The target is the bacterial addiction module antidote protein of the HigA family.

Target sequence: MWRTTMVTKTNAYPDVAIHPGEYLTEEIEARGISQKELARRMGRPLNAINEIINGKKSITAETALQLEEVMPEIPARFWLNLETDYQLTRALINKSTKAA

Starting nanobody, numbered sequentially along the chain: QVQLQESGGGLVQPGGSLRLSCAASGFTFRDYTMSWVRQAPGEGREWVSYILRRSRRTYYADSVKGRFTIARDNVKNTLYLLMDSLKSDDTAVYYCAREPRYGASLRSLSGLDVWGQGTQVTVSS

Predicted starting complex, target first:
Amino acid sequence: MWRTTMVTKTNAYPDVAIHPGEYLTEEIEARGISQKELARRMGRPLNAINEIINGKKSITAETALQLEEVMPEIPARFWLNLETDYQLTRALINKSTKAA
Amino acid sequence: QVQLQESGGGLVQPGGSLRLSCAASGFTFRDYTMSWVRQAPGEGREWVSYILRRSRRTYYADSVKGRFTIARDNVKNTLYLLMDSLKSDDTAVYYCAREPRYGASLRSLSGLDVWGQGTQVTVSS
């Protein structure tokens, strides 16, 4: 039986699921480019970029590589790690809610 | 030299309010996500809140939601924590901390790369 009884506060980060689109929004704003311009540079439809930014579509490896081509100082792996953290955090939240 | 310096802590009665400030220097403040983290006596560190760089999107721990407000002034390079309806459980040292720009996972306190010295908040009658 695994422990589910008490969450200690030691070195814990709260379970907050942040979609990678939040970071993408921050990054293009810092660079002064619009979603439309990002889509043009990536060779993608604007709708696809909009869905990623609004948290409706995940970042795939293909998308991460396209983002790296537009913003070379940001490794594709960074975007994939954000997606992984998001999916894992969401799963942990759902698991905790069902166990209650 | 990259530095974070907190201020504004003190002794306050339950139900009271405080405003913490964190002065940032030595880096381009507006390019970094910033966090408040607290540590109560005998406890580990607990994430309190953080704020994204330019969207002003904010996130809070459930224990402080509705009572605390994180804010930033990217012109003055200052991070704030406005604390209302303070309780004895809020007694802690409060730290501001910086997230690496393209670095470690956001789900880990060990991923915060620059920390201030902390400011003491004591809520007691």

All structures and binding effects here are computed predictions, not measurements.

Is binding to the target enhanced by the nanobody variant F29V/E99G/S105G?

Prediction: No, diminished, so the starting nanobody remains the working design. F29 has no steady target contact, while E99 and S105 only graze target Y23 and D85. The variant cannot be placed reliably. Two new glycines may loosen CDR3, but the contacts offer no explanation.

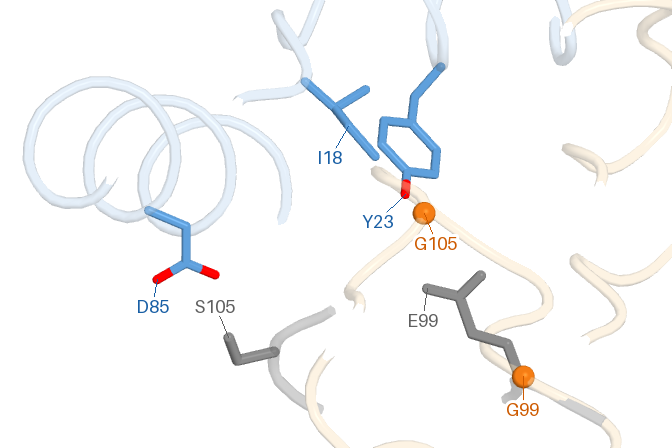
S105G and E99G, overlaid on the earlier pose near target I18, Y23 and D85, with old side chains gray, new ones orange and target residues blue. Only one of the repeated predictions is pictured each time, with dashes for its possible hydrogen bonds; the description keeps to bonds found in a majority of the models.

Is the R101I/Y102R/L106I variant a weaker or stronger partner?

Prediction: Weaker, it appears. Y102 hydrogen-bonds to target E27 and rests against target I74 and F78. Arginine may suit that partly oily patch less well, though this variant's pose is uncertain too.

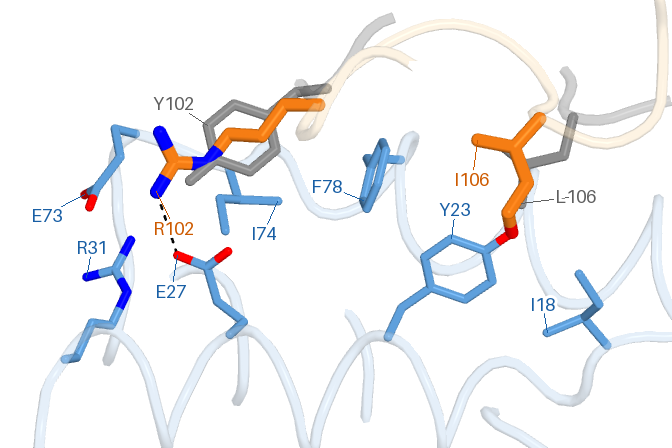
Y102R and L106I near target Y23, E27, I74 and F78.

Should I prioritize Y50N/S108R/L109F when choosing binders to make?

Prediction: No particular reason; binding is about unchanged, and the working design stays. As the pose shifts, R108 settles against target Y13, but position 109 leaves target N11, A12 and Y13, and position 50 loosens from target I18. Gain and losses may cancel.

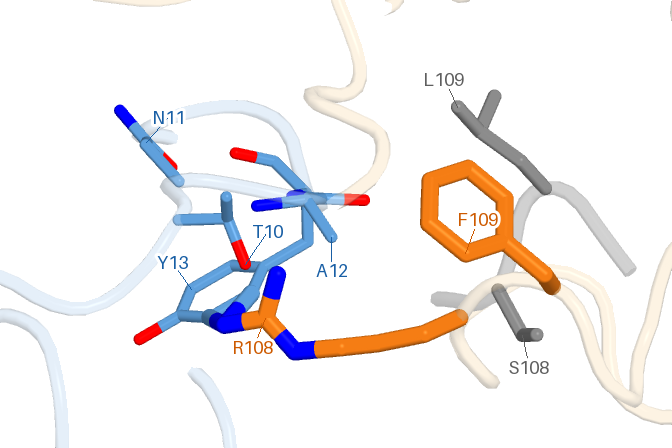
S108R and L109F beside target N11, A12 and Y13.

Is binding lost with R54H/E99L/S108F?

Prediction: No, it's roughly preserved, though the changes are not adopted. H54 keeps the backbone hydrogen bond to target E26, and F108 leans on target Y13. Elsewhere contacts are traded: Y59 gains a hydrogen bond to target E22, for example, while W47 and Y50 lose packing.

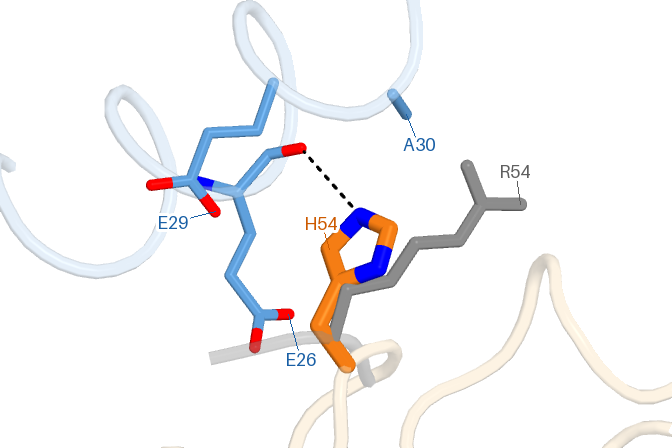
R54H beside target E26, E29 and A30.

Where does L52F/R57K stand relative to the working design?

Prediction: Ahead, and it becomes the working design. In CDR2, L52 meets only target E26, whereas F52 also reaches target I18, E22 and Y23. K57 preserves the salt bridge to target E22. The broad aromatic ring is the likelier contributor, although neither change is tested alone.

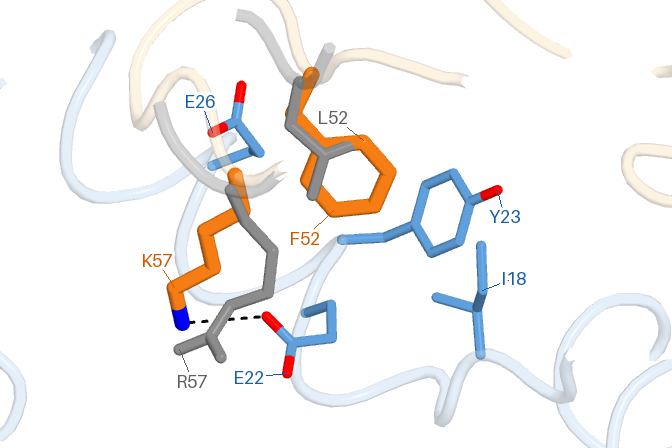
L52F and R57K with target I18, E22, Y23 and E26.

Is binding enhanced by K57R/E99W/R107L?

Prediction: No, diminished. In CDR3, R107 forms a salt bridge with target D85 and a hydrogen bond to target T89. Leucine keeps the packing but can make neither bond, which may explain the decline. W99 loses a faint contact with target Y23, and position 57 keeps its salt bridge.

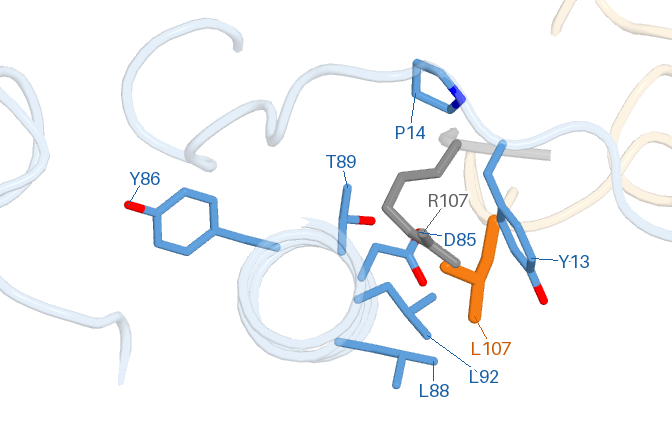
R107L among target Y13, D85, L88 and T89.

Does P100A/G103S/A104L make a weaker or stronger partner?

Prediction: Stronger, it appears, and all three changes carry forward. A104 has no steady contact, but the longer L104 lies against target R77 and F78 and makes a backbone hydrogen bond to target N81. This new CDR3 foothold probably helps, since contacts at 100 and 103 are unchanged.

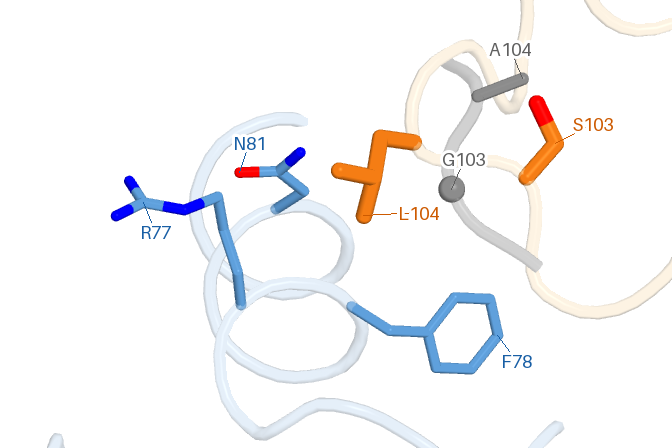
A104L and G103S beside target R77, F78 and N81.

Should I prioritize L106Y/R107L/S108Y?

Prediction: No, deprioritize it; binding falls. Y106 gives up leucine's fit against target L82, and L107 keeps target Y13 but loses target I18 and D85. Y108 reaches target P14, apparently too little to compensate.

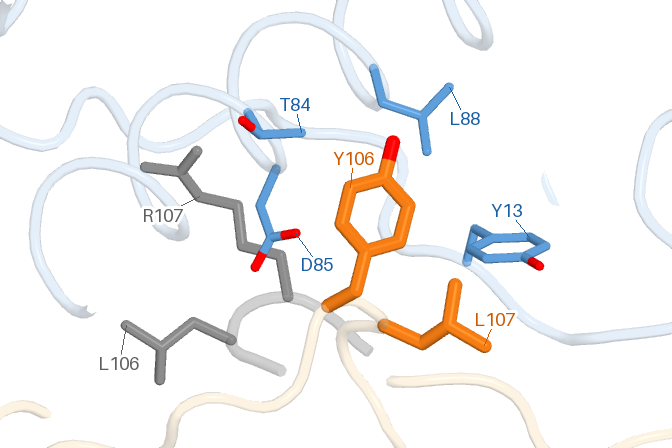
R107L and L106Y near target Y13, D85 and L88, with the old binder overlaid on the new pose.

Is binding lost with S103Y/L104G/L112V?

Prediction: Yes, binding declines. Y103 and G104 make backbone hydrogen bonds to target N81 and L82, respectively, but glycine has no side chain to cover target R77 and F78. That lost packing plausibly outweighs the bonds. V112 also drops a slight contact with target Y13.

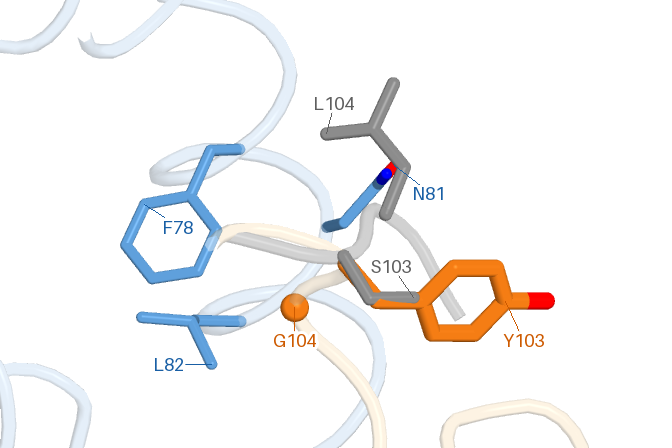
L104G and S103Y near target F78, N81 and L82, with the old binder overlaid on the new pose.

Where does R54E/Y59I/L104N stand against the working design?

Prediction: Behind it. E54 loses the backbone hydrogen bond to target E26 and brings negative charge toward an acidic helix. Polar N104 merely brushes target N81, leaving target R77 and F78. Either could hurt, while I59 retains tyrosine's contacts with target V16 and I18.

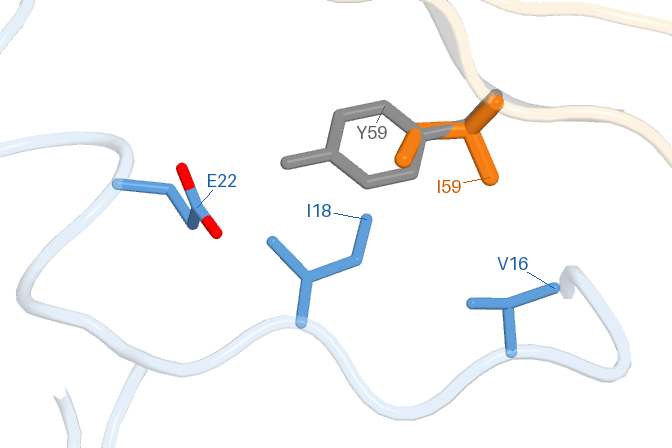
Y59I beside target V16, I18 and E22.

Is binding enhanced by R53P/R56G/S108Y?

Prediction: Yes, enhanced, giving a new working design. P53 stays against target E26 but surrenders salt bridges to target E26 and E27, and binder R101 takes over the latter. G56 and Y108 only skim the target. Proline and glycine may favor a useful CDR2 shape, but contacts alone do not explain the gain.

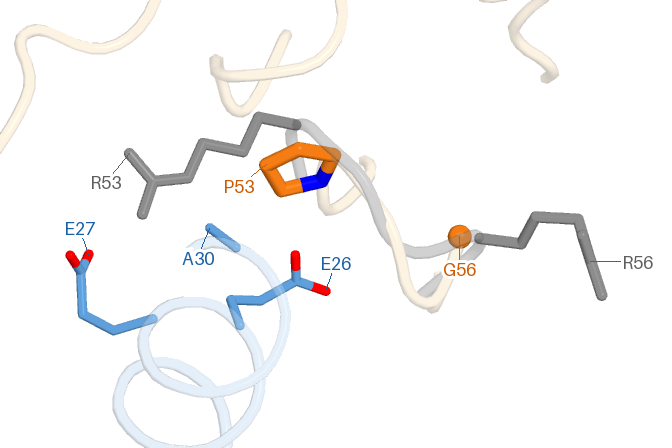
R53P and R56G near target E26, E27 and A30.

Is S35I/L104W/R107M a weaker or stronger partner?

Prediction: Weaker, it appears. W104 holds target N81 but loses target R77 and F78, so extra bulk seems no substitute for fit. M107 remains against target D85 but lacks arginine's hydrogen bonds to the target backbone at Y13 and V16. Contacts gained elsewhere apparently fall short.

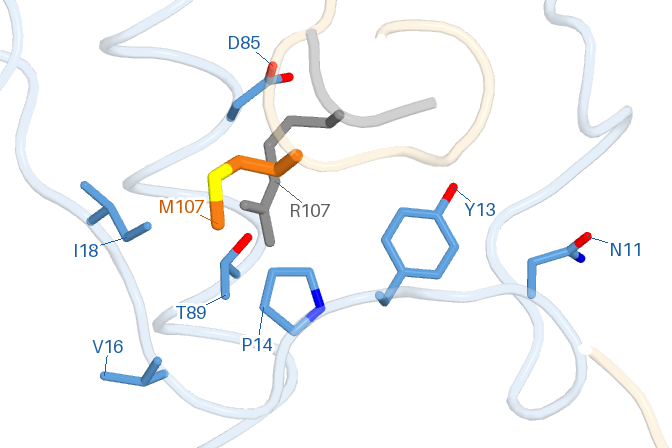
R107M among target Y13, V16 and D85.

Should I prioritize Y59L/Y102I/L109P?

Prediction: No, deprioritize it; binding falls sharply. I102 still meets target I74 and F78 but has no hydroxyl to offer target E27, and L59 loses target V16. The pose shifts, and L104 and L106 each lose some packing, so the damage probably extends beyond any one position.

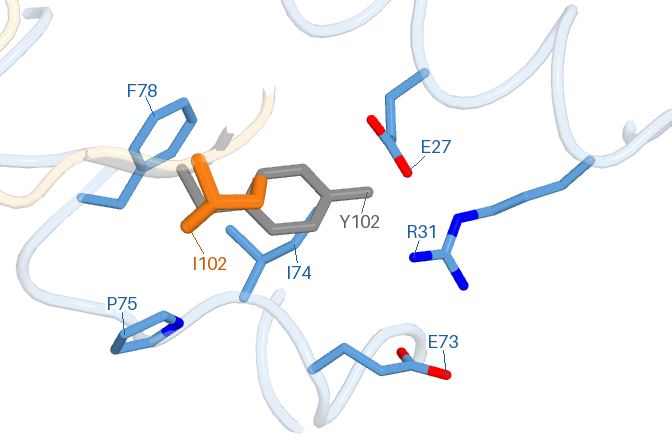
Y102I beside target E27, I74 and F78.

Is binding lost with P53R/S103L/L106W?

Prediction: Yes, it declines steeply. L106 nestles among target Y23, F78 and L82, whereas W106, perhaps too large to fit, only grazes target D85. Nearby L104 loses its hold on target R77 and its bond to target N81. R53 regains its salt bridges, but R101 loses its own.

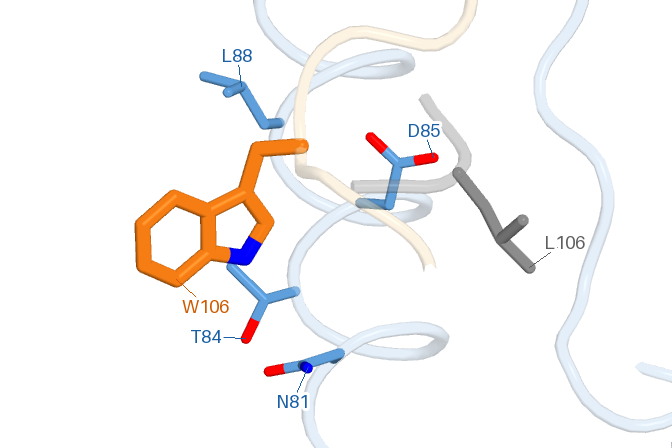
L106W near target N81, D85 and L88, with the old binder overlaid on the new pose.

Where does G56R/L104D/L112D stand relative to the working design?

Prediction: Far behind. D104 keeps the backbone hydrogen bond to target N81 but not the packing against target R77 and F78, suggesting that this spot prefers a nonpolar side chain. The pose shifts, and L106 leaves target Y23 and F78. Positions 56 and 112 make little contact either way.

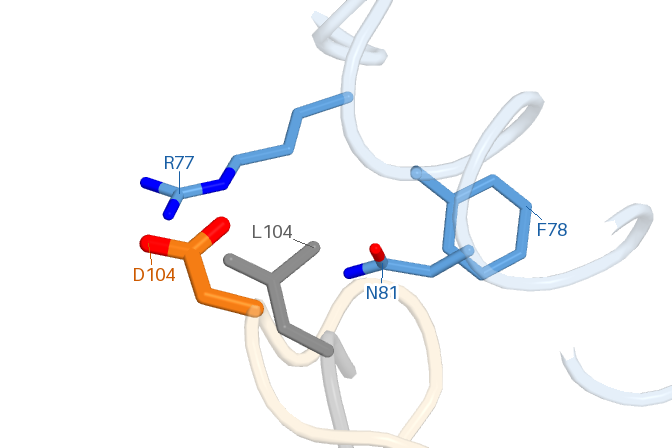
L104D beside target R77, F78 and N81.

Is binding enhanced by R30S/L106F/Y108D?

Prediction: No, diminished. F106 keeps target Y23 and L82 but misses target F78, and backbone hydrogen bonds to target D15 and N81 disappear elsewhere. With little contact at 30 or 108, a poorer fit of the rigid ring is a plausible cause in this round.

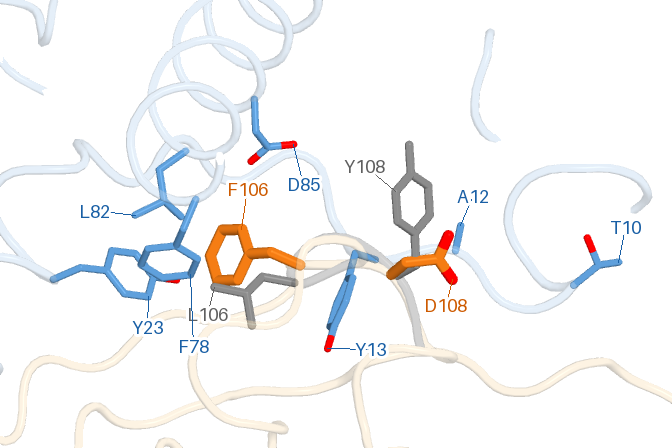
L106F and Y108D near target A12, Y23, F78 and L82.

Is E99Y/Y102R/L106M a weaker or stronger partner?

Prediction: Much weaker, it appears. R102 forms a salt bridge with target E27 but sits near target R31, where like charges may repel. M106 misses target F78, and Y99 has no steady contact.

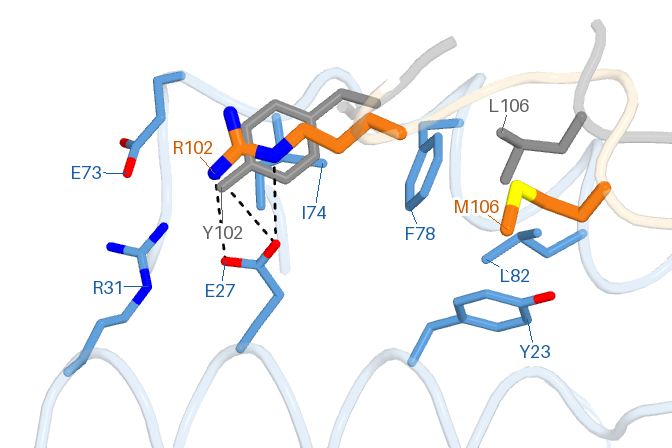
Y102R and L106M among target Y23, E27, R31, F78 and L82.

The best design overall combines L52F/R57K, P100A/G103S/A104L and R53P/R56G/S108Y, and is predicted to bind far better than the start.

Final sequence: QVQLQESGGGLVQPGGSLRLSCAASGFTFRDYTMSWVRQAPGEGREWVSYIFPRSGKTYYADSVKGRFTIARDNVKNTLYLLMDSLKSDDTAVYYCAREARYSLSLRYLSGLDVWGQGTQVTVSS

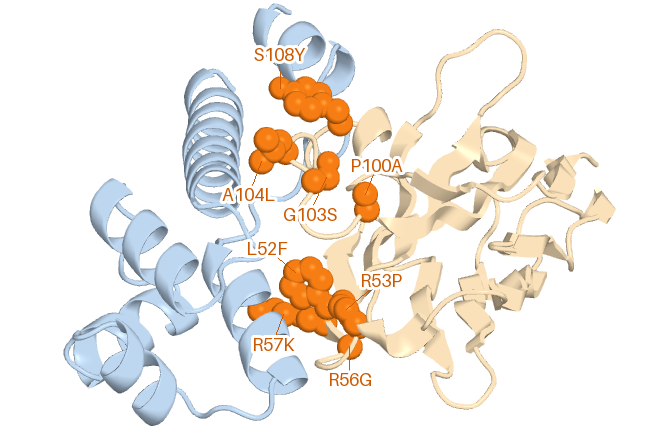
The final complex, with the target pale blue, the binder pale orange and side chains that differ from the start as orange spheres.

Because every round bundles changes, the preferences at individual positions are inferences. In CDR3, the predictions favor leucine at 104 against target R77 and F78, and leucine at 106 among target Y23, F78 and L82. They favor tyrosine at 102, combining packing with a hydrogen bond to target E27, and arginine at 107 for polar bonds around target Y13, V16 and D85.

In CDR2, they favor an aromatic ring at 52 spanning target I18, E22, Y23 and E26, and a positive charge at 57 for target E22. Binder W47, Y50 and Y59 cover the patch formed by target Y13, V16 and I18, while the salt bridges at binder position 53 appear dispensable.

The predictions argue against tiny, polar or oversized residues at 104, aromatics at 106, nonpolar replacements at 107, and losing the hydroxyl or adding positive charge at 102.